# Fitting a minibinder to a Luteimonas CdiI protein

A helix-borne tyrosine is the landmark of this site, with a small alanine beside it and a histidine and several acidic residues nearby. The target is a CdiI immunity protein domain-containing protein from Luteimonas, possibly one domain of it, and the binder is a 90-residue minibinder. Nothing here is measured: all structures are computed, and every effect on binding is a model's judgment of the interface.

Target sequence: MSDFPALRNFLSAYFHQDWAVEHDTPGAVVDYFVEGESALQVAQLRDEIARLLEQGLDEDELAGQVRDLGSEYDPSLDGGNYQEWLRDIEERLTA

Starting design: NEENLTEEEREERREQLQIKNTIQRIIERKLKEYLKVKKLAEETGDEKLIKLKKKIRLIVFDYIKHLKKLVEKWGFEDDSIEKIEEILNQ

Binder positions 11 to 30 lie on its first helix, and positions 59 to 70 on its second. Every mutation is in the binder, and each variant is built on, and compared with, the best design so far.

## 1. Positions 15 and 25

E15 meets the target's S2 and P5 and forms a salt bridge with R8, while R25 pairs with the target's E37. Is E to N at position 15, with R to G at position 25, worth pursuing?

Prediction: Not for binding, which is expected to stay about the same. N15 only grazes its old partners and G25 has no consistent contact, so both salt bridges appear dispensable. The starting design stays.

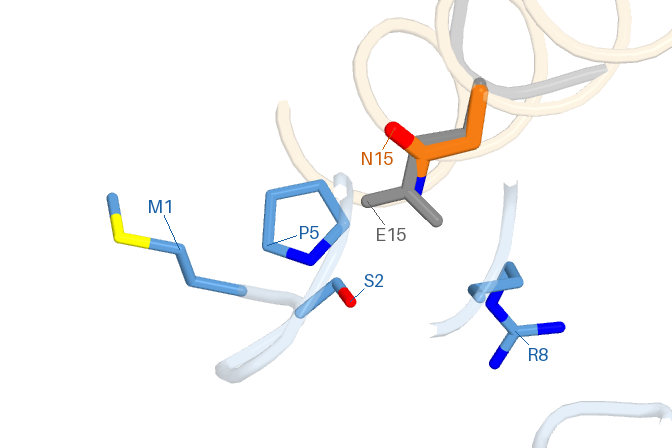
E to N at position 15, with the old side chain gray, the new one orange and target M1, S2, P5 and R8 blue. Throughout, dashed lines are the polar contacts of just the one model drawn; only those that persist from model to model count as bonds in the text.

## 2. Positions 15 and 22

E15 pairs with the target's R8, and T22 hydrogen-bonds to the target's N9 and rests against A13 and Y14. Statement: E to P at position 15, with T to R at position 22, would impair recognition. True?

Prediction: True, modelled recognition is badly impaired, and the variant is dropped. The binder can no longer be placed reliably. Proline may distort the helix, or arginine may overfill threonine's space.

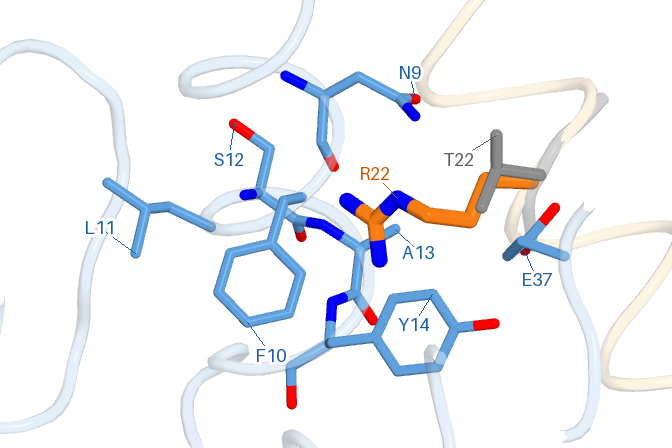
T to R at position 22, laid onto the earlier pose, with target N9, A13 and Y14.

## 3. Positions 11 and 66

E11 touches the target's M1 and hydrogen-bonds to its backbone, and H66 leans on the target's H16. Would E to D at position 11, with H to N at position 66, count as affinity-maturing?

Prediction: Yes, computed affinity improves, and both mutations carry forward. D11 keeps the same contacts and N66 only brushes H16, which leaves the gain unexplained.

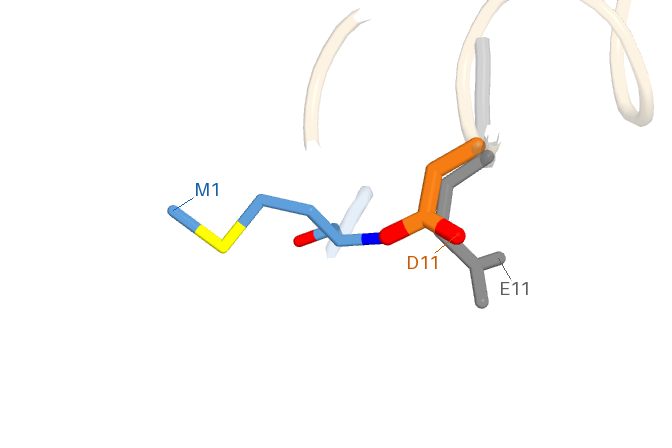
E to D at position 11, beside target M1.

## 4. Position 19

I19 lies against the target's R8, N9 and S12. Would ordering I to F at position 19 give me a better binder?

Prediction: Yes, a better binder is expected, and F19 is adopted. The ring covers the target's S12 and A13. Binder R29 gains a salt bridge with target E35 and binder K55 reaches target V21, while some first-helix contacts go, so the benefit may come from a shift in how the binder sits.

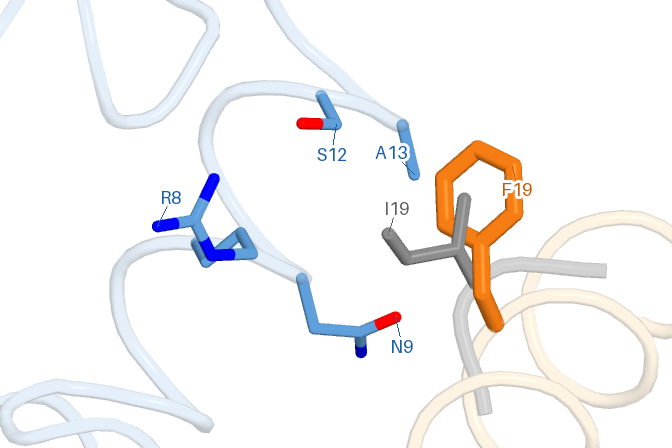
I to F at position 19, with target R8, N9, S12 and A13.

## 5. Position 63

Y63 hydrogen-bonds to the target's H16 and E22. Is Y to H at position 63 worth pursuing?

Prediction: Yes, it is modelled to bind better, and H63 is kept. It lies against both residues and still hydrogen-bonds to E22. The smaller polar ring probably fits between them more comfortably.

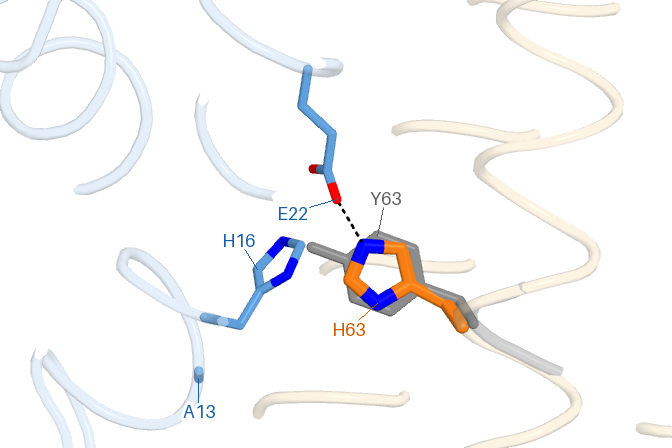
Y to H at position 63, with target A13, H16 and E22.

## 6. Positions 19 and 70

F19 covers the target's S12 and A13, while L70 has no regular partner. Statement: F to I at position 19, with L to K at position 70, would impair recognition. True?

Prediction: Not true; predicted recognition improves, and both mutations carry forward. I19 returns to the target's R8, N9 and S12, binder T22 settles against target N9, A13 and Y14, and K70 just reaches S12. Lysine may suit this acidic target, but neither mutation can be credited alone.

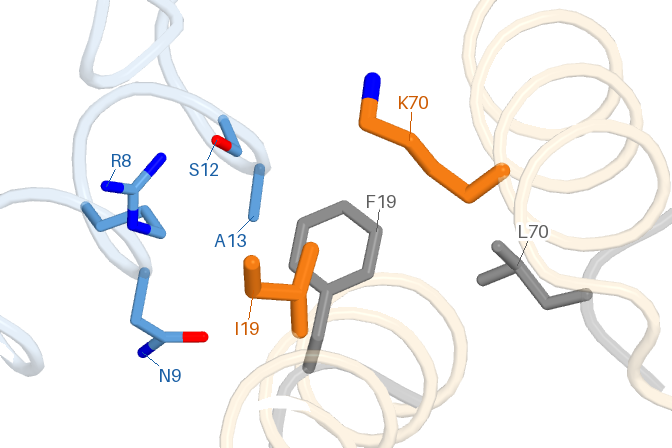
F to I at position 19 and L to K at position 70, with target R8, N9, S12 and A13.

## 7. Position 66

By now N66 hydrogen-bonds to the backbone of the target's S12 and rests on H16. Would N to F at position 66 count as affinity-maturing?

Prediction: No, computed affinity erodes sharply, so N66 stays. F66 touches H16 but cannot make the hydrogen bond, and binder R29 loses its bond to target Y14. This spot seems to prefer a small polar group.

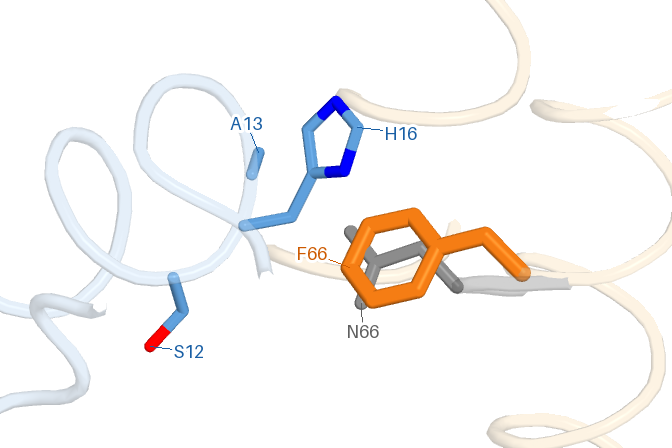
N to F at position 66, with target S12, A13 and H16.

## 8. Positions 26 and 29

I26 sits against the target's A13 and Y14. R29 hydrogen-bonds to the target's Y14 and the Y32 backbone, and lies along Y32 and G36. Would ordering I to W at position 26, with R to L at position 29, give me a better binder?

Prediction: No, a far worse one is expected, and it is set aside. No dependable binding position emerges. Tryptophan may crowd Y14, and leucine cannot supply arginine's hydrogen bonds.

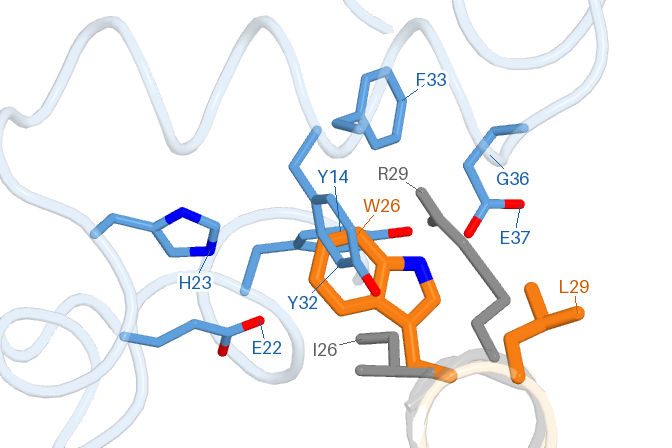
I to W at position 26 and R to L at position 29, laid onto the earlier pose, with target Y14, Y32 and G36.

## 9. Position 11

D11 touches the target's M1 and hydrogen-bonds to its backbone. Is D to A at position 11 worth pursuing?

Prediction: Not for binding, which is essentially unchanged in the model, so D11 stays. A11 touches M1 without the hydrogen bond. A bond to a probably mobile chain end may be worth little.

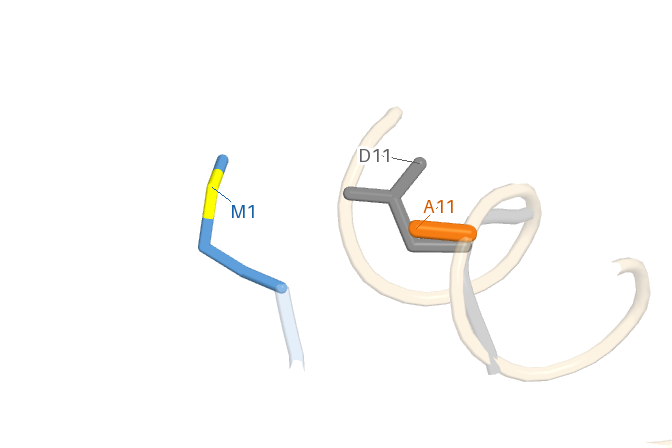
D to A at position 11, beside target M1.

## 10. Positions 65 and 66

K65 forms a salt bridge with the target's D18, and N66 engages the target's S12 backbone and H16. Statement: K to M at position 65, with N to L at position 66, would impair recognition. True?

Prediction: True, modelled recognition suffers, and neither mutation is kept. M65 falls out of regular contact, and L66 retains only H16. Either lost polar link could be responsible, though the result agrees with position 66 disfavoring nonpolar side chains.

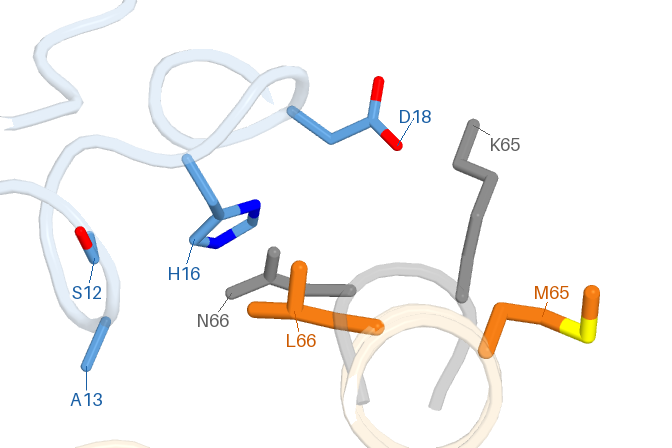
K to M at position 65 and N to L at position 66, with target S12, A13, H16 and D18.

## 11. Position 11

D11 still contacts only the target's M1. Would D to G at position 11 count as affinity-maturing?

Prediction: No, computed affinity stays flat, and D11 remains. G11 hardly reaches M1, while binder E15 gains contact with target M1 and S2. Even the absence of a side chain seems acceptable here.

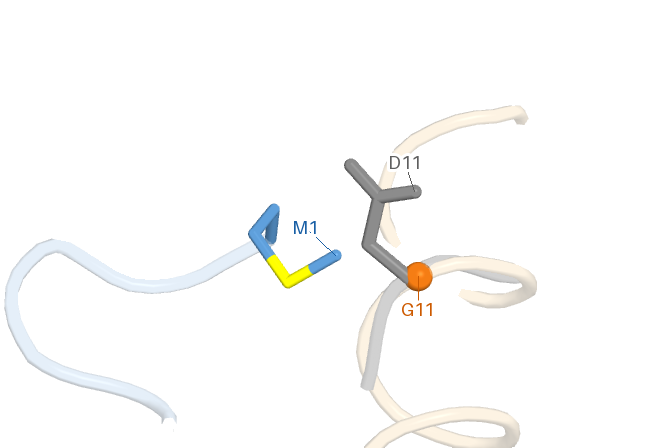
D to G at position 11, beside target M1.

## 12. Positions 30 and 69

K30 lies against the target's Y32 and forms a salt bridge with its E22, while K69 skims the target's Q17 and E72. Would ordering K to Q at position 30, with K to R at position 69, give me a better binder?

Prediction: No, a much worse one is expected, so both lysines stay. Q30 hydrogen-bonds to E22 and Y32, R69 finds no lasting partner, and binder R29 loses its hold on target Y14 and G36. Removing the charge beside E22 is a plausible cause, though it is not tested alone.

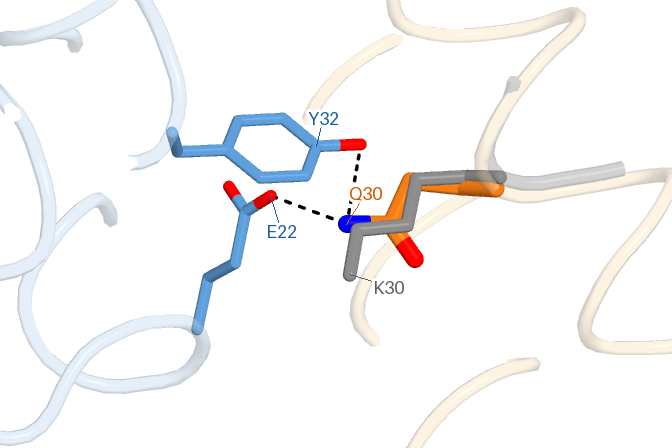
K to Q at position 30, with target E22 and Y32.

## 13. Positions 29 and 62

R29 engages the target's Y14, Y32 and G36, and D62 sits against the target's similarly charged D18. Is R to Y at position 29, with D to E at position 62, worth pursuing?

Prediction: No, it is modelled to bind far worse and is discarded. The complex has no trustworthy arrangement. A rigid ring probably cannot reproduce arginine's hydrogen bonds, although the longer acid may also contribute.

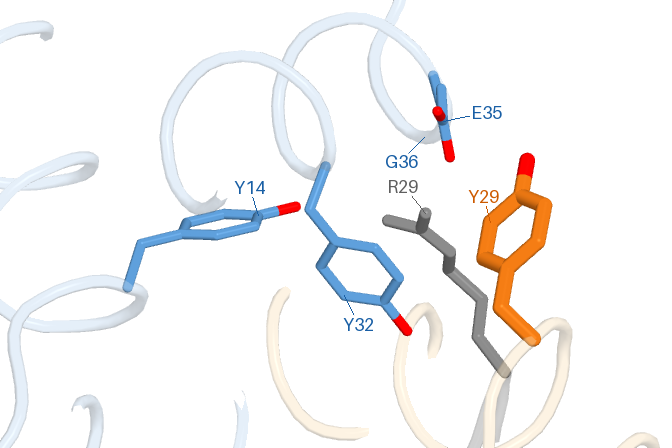
R to Y at position 29, laid onto the earlier pose, with target Y14, Y32, E35 and G36.

## 14. Positions 25 and 63

R25 pairs with the target's E37, and H63 touches the target's H16 and hydrogen-bonds to its E22. Statement: R to K at position 25, with H to Y at position 63, would impair recognition. True?

Prediction: True, predicted recognition falls steeply, and the variant is dropped. Both new residues keep those partners, but binder T22 and R29 lose contacts with target Y14. Tyrosine is the likelier cause, since histidine beats it in variant 5.

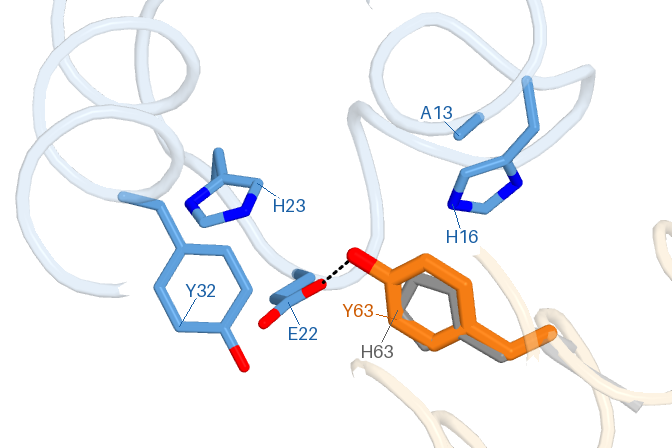
H to Y at position 63, with target H16, E22 and Y32.

## 15. Position 11

D11 holds the backbone of the target's M1. Would D to E at position 11 count as affinity-maturing?

Prediction: No, computed affinity is about level, and D11 stays. E11 touches M1 without a hydrogen bond. Binder R29 also loses its bond to target Y14, so that loss is not always costly. This reversal suggests that the gain in variant 3 comes from N66.

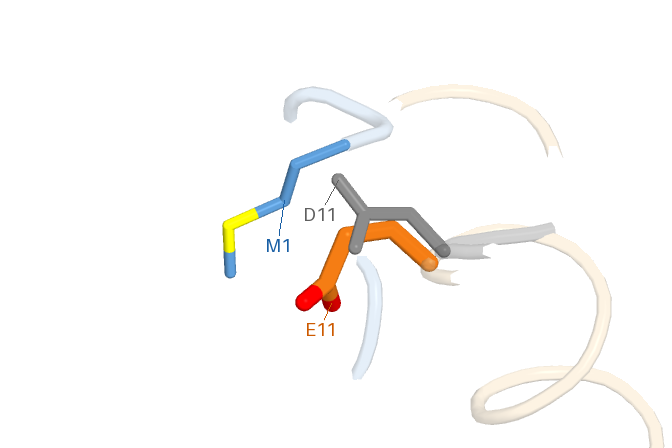
D to E at position 11, beside target M1.

## 16. Position 62

D62 rests against the target's D18, acid beside acid. Would ordering D to L at position 62 give me a better binder?

Prediction: No, an equivalent binder is expected, so D62 remains. L62 touches the target's D18 and V21. Removing the like charge brings no clear benefit, perhaps because water already screens it.

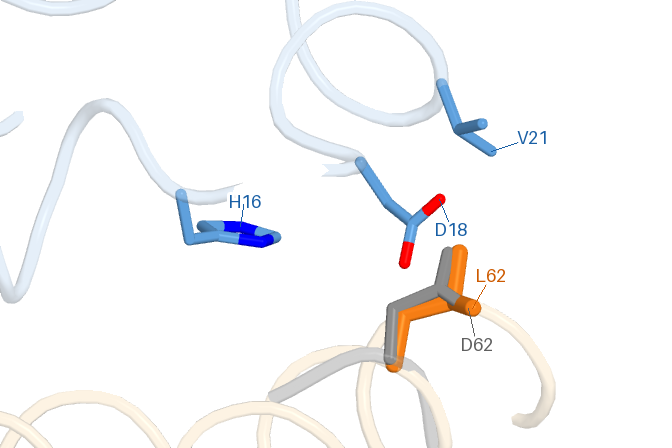
D to L at position 62, with target H16, D18 and V21.

## 17. Positions 19 and 26

I19 lies against the target's R8, N9 and S12, and I26 against the target's A13 and Y14. Is I to P at position 19, with I to V at position 26, worth pursuing?

Prediction: No, it is modelled to bind worse, and both isoleucines stay. P19 loses S12, V26 loses A13, and binder D11 and E15 loosen from the start of the target chain. Smaller side chains and a proline-strained helix could both contribute.

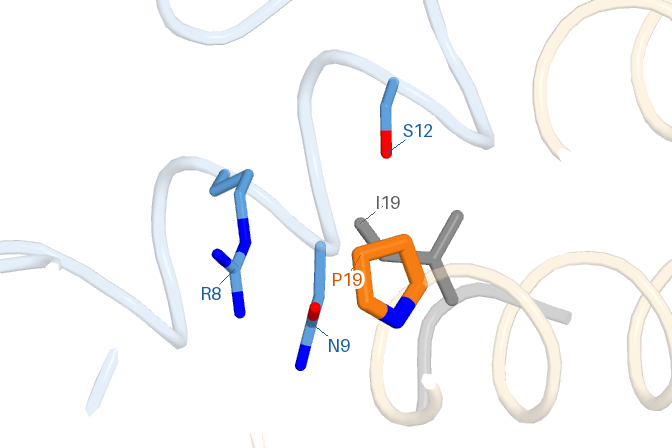
I to P at position 19, with target R8, N9 and S12.

## 18. Positions 29 and 69

R29 hydrogen-bonds to the target's Y14 and Y32 backbone, while K69 lightly touches the target's Q17 and E72. Statement: R to K at position 29, with K to R at position 69, would impair recognition. True?

Prediction: True, modelled recognition weakens, and neither mutation is kept. R69 gains a hydrogen bond to Q17 and a salt bridge with E72, but K29 merely grazes the target's Y32 and G36. Charge alone probably cannot replace arginine's broad hydrogen-bonding tip.

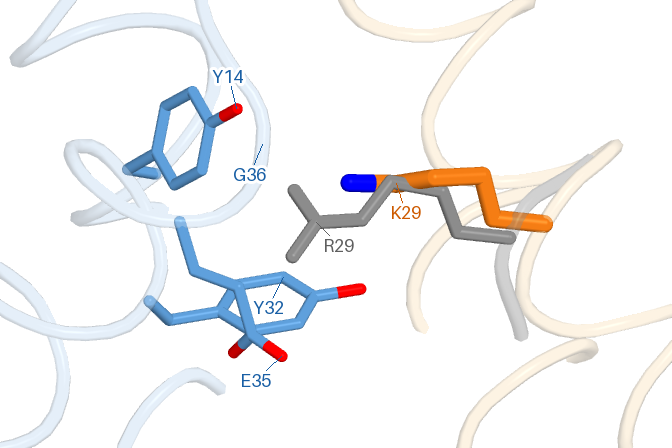
R to K at position 29, with target Y14, Y32, E35 and G36.

## 19. Positions 19 and 30

I19 meets the target's R8, N9 and S12, and K30 meets the target's E22 and Y32. Would I to H at position 19, with K to F at position 30, count as affinity-maturing?

Prediction: No, computed affinity erodes severely, and the variant is dropped. H19 hydrogen-bonds to N9 and touches the target's S12 and A13, while binder T22 and I23 lose A13. F30 keeps both neighbors but no salt bridge. As a ring is accepted at 19 in variant 4, the lost charge is a suspect, though histidine's polarity may also matter.

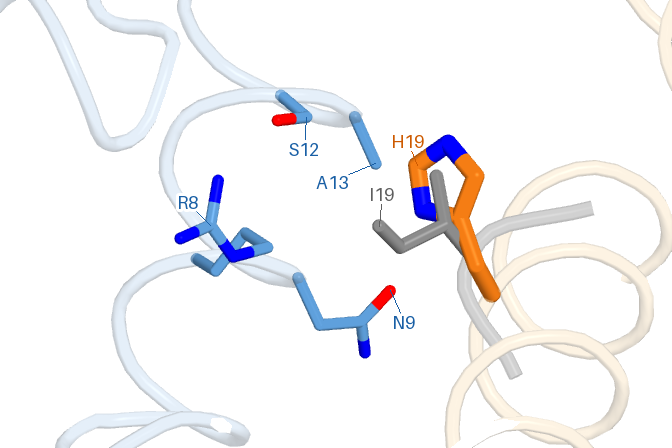
I to H at position 19, with target R8, N9, S12 and A13.

## The resulting design

The best design overall is variant 6, predicted to bind far better than the start, with a confidently modelled interface. It carries E to D at position 11, Y to H at position 63, H to N at position 66 and L to K at position 70.

Final sequence: NEENLTEEERDERREQLQIKNTIQRIIERKLKEYLKVKKLAEETGDEKLIKLKKKIRLIVFDHIKNLKKKVEKWGFEDDSIEKIEEILNQ

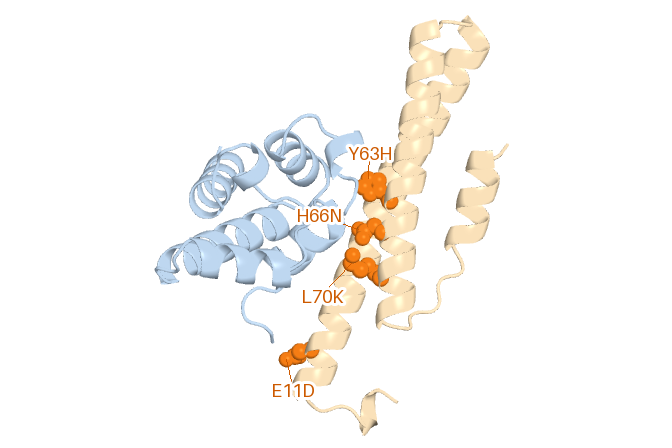
The final complex, with the target pale blue, the binder pale orange and side chains that differ from the start as orange spheres.

## What does this target want from a binder?

On the binder's first helix, the predictions favor compact side chains at 22, 23 and 26 over the target's A13 and Y14, and a hydrophobic one, isoleucine or phenylalanine, at 19. They favor arginine at 29, reaching the target's Y14 and Y32, and lysine at 30 beside the target's E22. Much of this evidence comes from paired mutations, so individual contributions remain uncertain.

On the second helix, they favor modestly sized polar residues around the target's H16: histidine at 63, bonded to target E22, and asparagine at 66, bonded to the target's S12 backbone. Lysines at 65 and 70 may help. Position 11 is permissive, 62 accepts leucine, and the salt bridges from 15 and 25 seem optional.

The predictions argue against prolines within the first helix, bulky residues at 22 or 26, replacing R29 or K30, and large nonpolar side chains at 66.